Researcher: What is the target, and where does the binder sit?

Modeller: It is a plasmid stabilization system protein from Phaeobacter. The binder, a nanobody, is modelled against its strands and neighbouring helices. All structures and binding effects here are computed, not measured.

Researcher: The target sequence is MAYIRKETQKCLRVDYRITPVAVEDAIHAYLDEDELARLIATLVRDPTVGRKTDEDYHHVAGDLTLRYRIHQASPDLMMVYVLRIHRRQPAPRFGGRMAQGARVVRDLALDVVKSRIAALLKEGN

The starting nanobody, numbered sequentially rather than by an antibody scheme, is EVQLVESGGGLVKPGGSLRLSCAASGRTFSTFYMAWFRQAPGKEREFVSAIFSSGNTEYADSVKGRFTISRDNAKNSLYLQMNSLRAEDTAVYYCAAAVMLSGSFLEEYFDYWGQGTLVTVSS

What does the binder swap G103M do?

Modeller: G103, in CDR3, hydrogen bonds through its backbone to target K114 and to the backbone of target Y16. The swap is predicted to be very harmful. No reliable pose emerges, perhaps because such close backbone pairing leaves little room for a side chain.

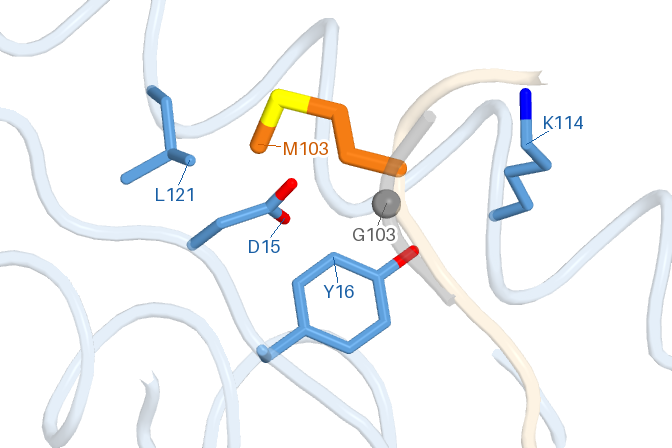
G103M, with the old side chain gray, the new one orange, and target D15, Y16, K114 and L121 blue. Only one of the repeated predictions is pictured each time, with dashes for its possible hydrogen bonds; the text follows the consensus of the predictions, so the two can differ.

Researcher: And Y109L?

Modeller: Binder Y109 hydrogen bonds to target D15, lies against R17 and M79, and bonds to R17 through its backbone. Predicted binding is essentially unchanged, and the parent sequence stays. Leucine keeps everything but the D15 bond, suggesting that the ring and hydroxyl are dispensable here.

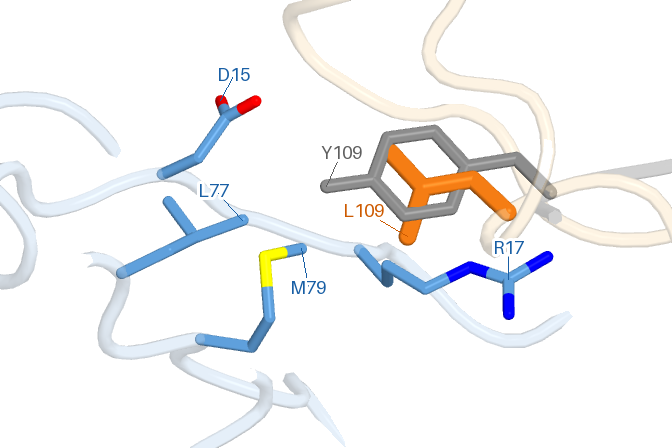
Y109L beside target D15, R17, L77 and M79.

Researcher: What about L101V with Y109W?

Modeller: Binder L101 pairs backbones with target I18 and nestles against I18 and L110, while Y109 meets target D15, R17 and M79. This variant is expected to be a much weaker binder. It has no dependable pose. Valine may be too short or tryptophan too bulky, but their effects cannot be separated.

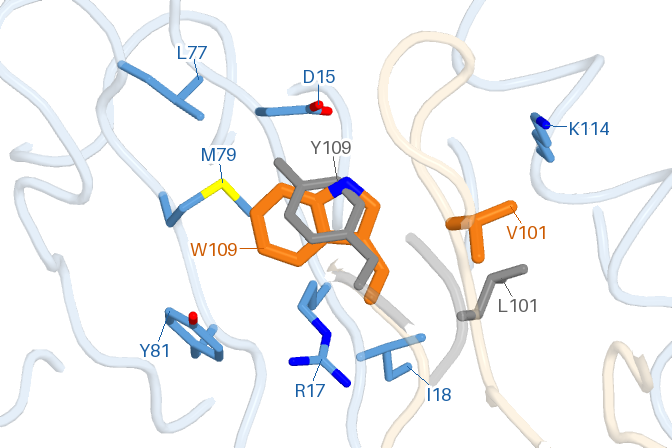
L101V and Y109W near target D15, R17, I18 and M79.

Researcher: F32L with L101H?

Modeller: F32, in CDR1, touches target T19, P20, V23 and L110, and L101 touches target I18 and L110. Predicted binding is greatly reduced. The placement becomes uncertain. Polar histidine may suit this greasy patch poorly, though losing the ring of F32 could also matter.

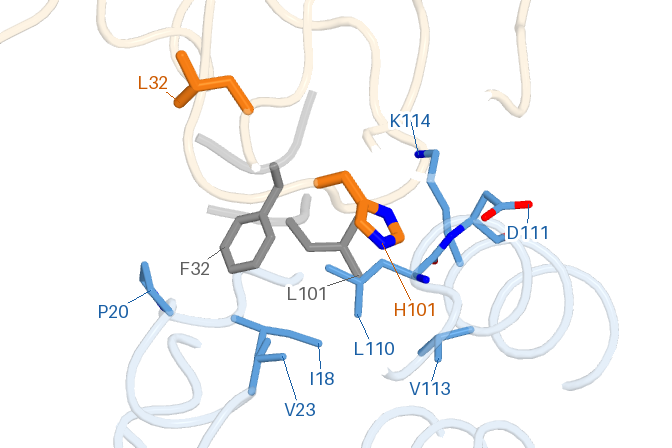
F32L and L101H overlaid on the parent pose, near target I18, P20, V23 and L110.

Researcher: How do N56P and E58D fare in CDR2?

Modeller: N56 contacts and hydrogen bonds to target D111, while E58 only grazes target K114. The pair is predicted to be harmful. No convincing pose remains. Proline cannot donate a hydrogen bond and aspartate has less reach than glutamate, so either might contribute.

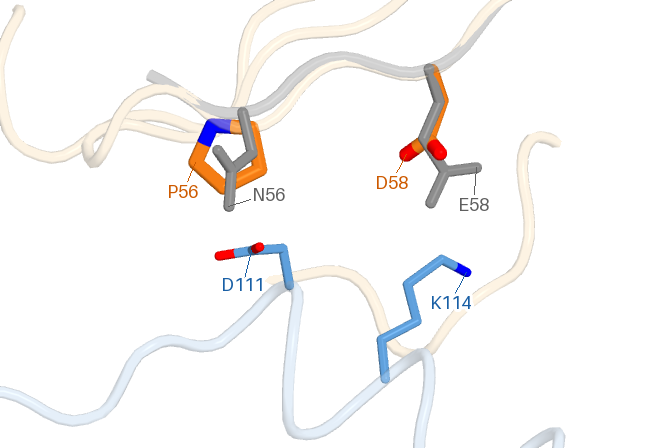
N56P and E58D overlaid on the parent pose, near target D111 and K114.

Researcher: And N56S with L101F?

Modeller: N56 bonds to target D111, and L101 rests on target I18 and L110. Predicted binding is improved, and this becomes the parent sequence. Serine preserves the D111 bond. Phenylalanine keeps leucine's contacts and adds target Y16 and K114, plausibly filling the space between strand and helix better, though neither swap is isolated. Elsewhere, binder E58 gains a salt bridge to target K114, and binder V99 meets target P20 as F32 loses several contacts.

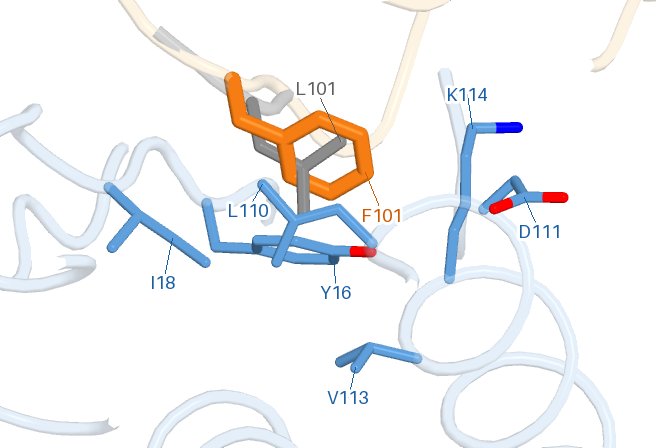
L101F among target Y16, I18, L110 and K114.

Researcher: What does S102D do?

Modeller: Binder S102 hydrogen bonds to target R17. The swap is predicted to be strongly harmful, leaving no trustworthy pose. An acid near arginine looks attractive, but a carboxylate may be hard to accommodate beside the paired backbones.

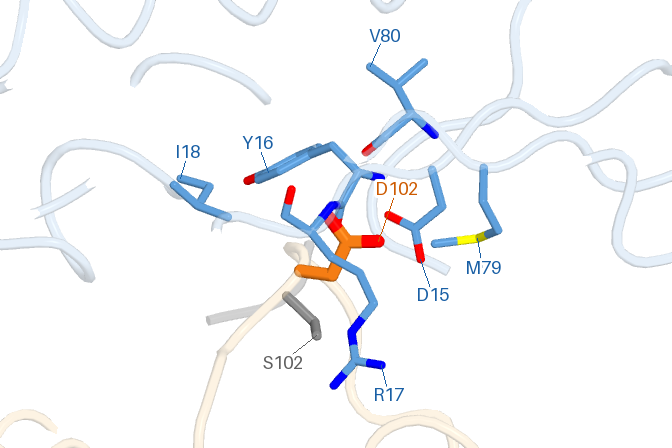
S102D overlaid on the parent pose, near target D15, Y16, R17 and I18.

Researcher: F52Y together with Y109N?

Modeller: Binder F52 leans on target D111. Y109 lies against target D15, R17 and M79, hydrogen bonding to the first two. The variant is expected to be a stronger binder, and both swaps carry forward. Y52 adds a hydrogen bond to target K114, while N109 keeps both hydrogen bonds but gives up M79. Polar groups probably suit these charged neighbours, though the credit cannot be divided.

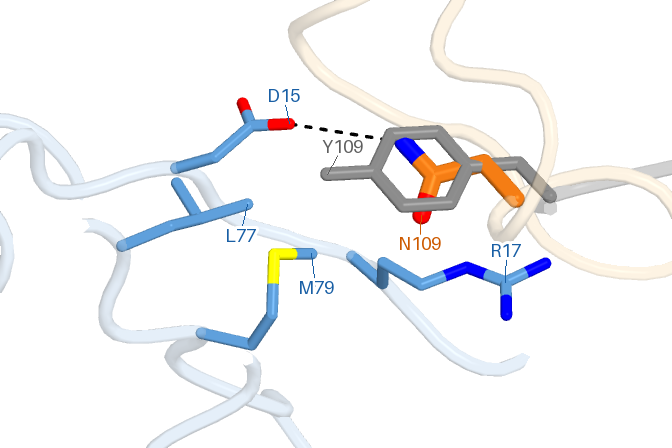
Y109N beside target D15, R17, L77 and M79.

Researcher: What about M100W?

Modeller: Binder M100 lies across target R17, I18, T19 and Y81. Predicted binding is sharply reduced. Tryptophan retains only R17 and Y81, and binder S102 and S104 each lose a hydrogen bond. Flexible methionine seems to follow this surface better than a broad, rigid ring.

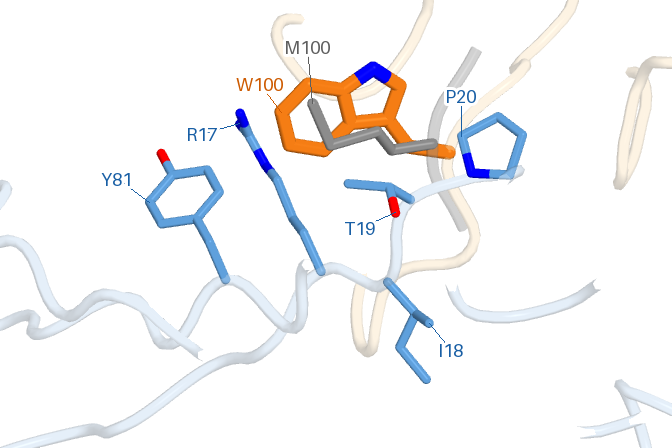
M100W against target R17, I18, T19 and Y81.

Researcher: V99A with N109F?

Modeller: Binder V99 touches target P20, and N109 bonds to target D15 and R17. Together the swaps are predicted to be very harmful. Alanine scarcely reaches P20, and phenylalanine gains target M79 but drops the D15 bond. Since Y109L sheds that bond without predicted harm, its loss alone is a doubtful explanation.

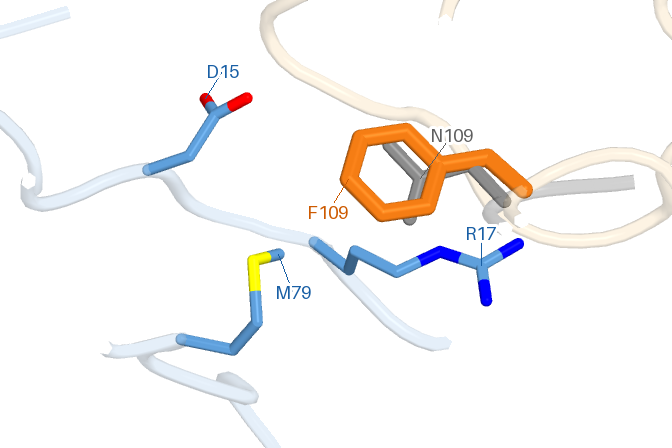
N109F beside target D15, R17 and M79.

Researcher: And E108I?

Modeller: Binder E108 only brushes target R17 and L77. The swap is predicted to be helpful and joins the parent sequence. Isoleucine settles against target M79, probably suiting that nonpolar patch better than a charge does. Binder F32 also regains contacts with target P20, V23 and L110, while V99, S102 and S104 in the binder lose some of theirs.

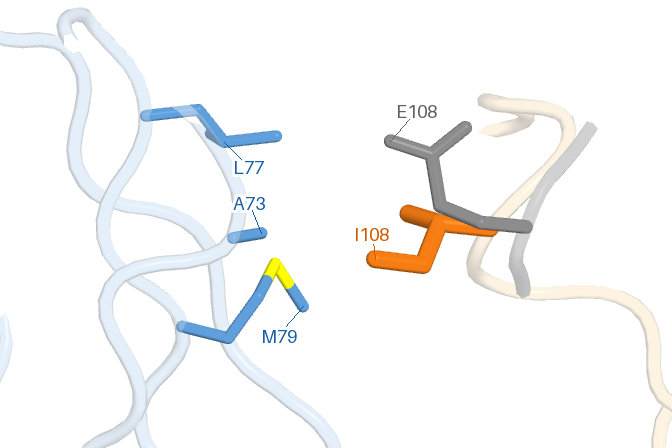
E108I near target A73, L77 and M79.

Researcher: What happens with F101I and I108D?

Modeller: Binder F101 contacts target Y16, I18, L110 and K114, and I108 contacts target M79. A far weaker binder is expected. I101 keeps the backbone pairing but packs only against L110, and D108 leaves M79, hardly touching even target R17. Lost nonpolar contact at either position could explain it.

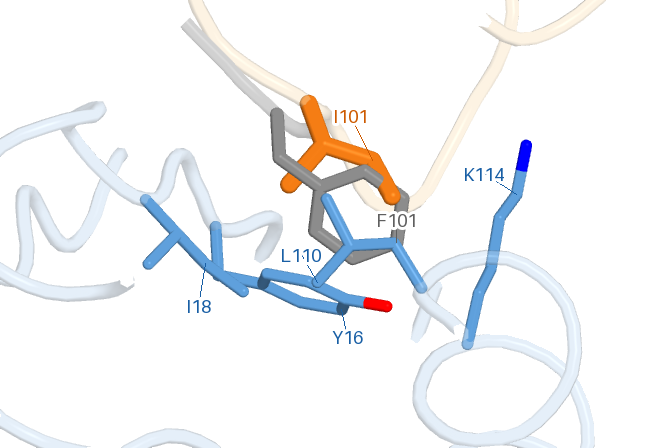
F101I among target Y16, I18, L110 and K114.

Researcher: F32T with G103R?

Modeller: Binder F32 covers target P20, V23 and L110, and G103 pairs with the backbone of target Y16. Predicted binding is greatly reduced, with no reliable placement. Crowding at 103 would agree with G103M, but threonine's smaller surface may contribute.

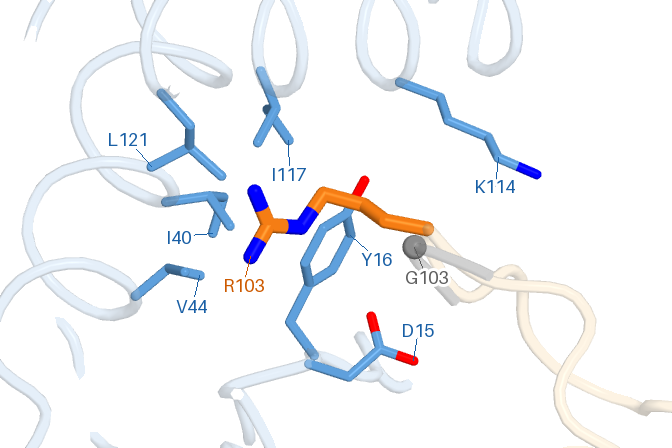
G103R overlaid on the parent pose, near target Y16, K114, I117 and L121.

Researcher: What about N109Q?

Modeller: Binder N109 bonds to target D15 and R17 and rests against R17. The swap is predicted to be very harmful. The pose is unresolved, so contacts cannot say why. An extra methylene may misplace the amide, as size alone would not explain why tyrosine is tolerated.

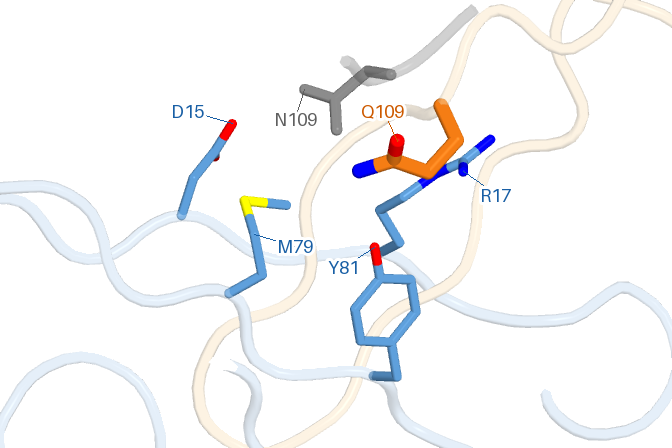
N109Q overlaid on the parent pose, near target D15, R17, M79 and Y81.

Researcher: And S102T with N109K?

Modeller: Binder S102 now only skims target Y16, R17 and K114, while N109 holds target D15 and R17. This variant is expected to bind much more weakly. No credible pose emerges. Lysine might be repelled by R17, or branched threonine might crowd the paired backbones.

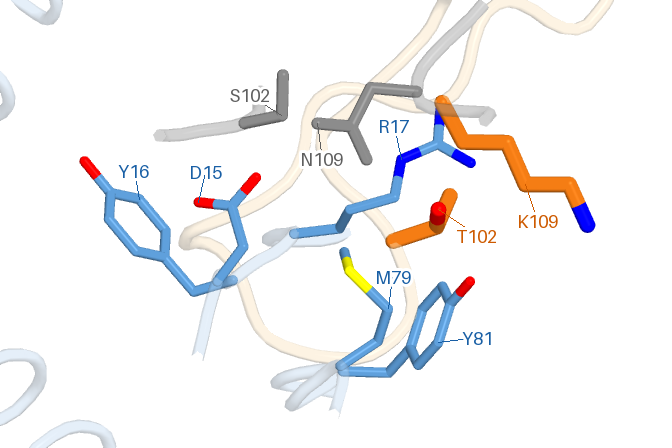
S102T and N109K overlaid on the parent pose, near target D15, Y16, R17 and M79.

Researcher: Which design comes out best overall?

Modeller: The one carrying F52Y, N56S, L101F, E108I and Y109N, whose predicted binding is much improved over the start, with a confidently modelled interface. Its sequence is EVQLVESGGGLVKPGGSLRLSCAASGRTFSTFYMAWFRQAPGKEREFVSAIYSSGSTEYADSVKGRFTISRDNAKNSLYLQMNSLRAEDTAVYYCAAAVMFSGSFLEINFDYWGQGTLVTVSS

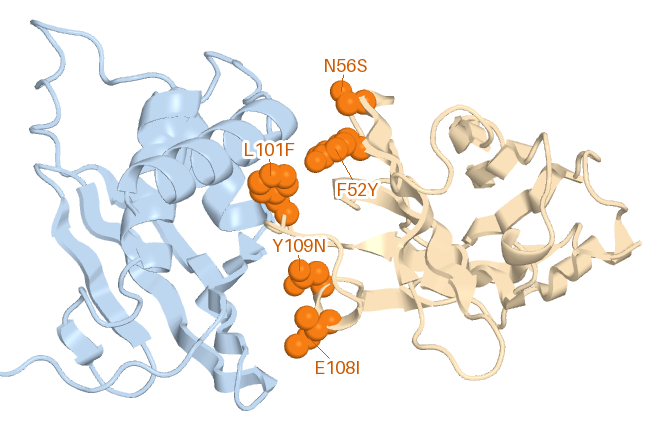
The final complex, target pale blue and binder pale orange, with changed side chains as orange spheres.

Researcher: So what does this target want from a binder?

Modeller: The predictions favor a CDR3 that pairs backbones with target I18 and Y16 through binder positions 101 and 103. They favor flexible methionine at 100, phenylalanine at 101 spanning strand and helix, small serine at 102 and glycine at 103. Further along, they favor nonpolar isoleucine at 108 against target M79, and compact asparagine at 109 beside target D15 and R17, although tyrosine and leucine are tolerated there in the starting background.

Around that loop, the favored design has binder F32 on the target's nonpolar helical patch, S56 bonding to target D111, and Y52 and E58 engaging target K114. The predictions argue against tryptophan at 100, aspartate at 102, long side chains at 103 and glutamine at 109. From paired swaps only, they also discourage beta-branched or polar residues at 101 and aspartate at 108.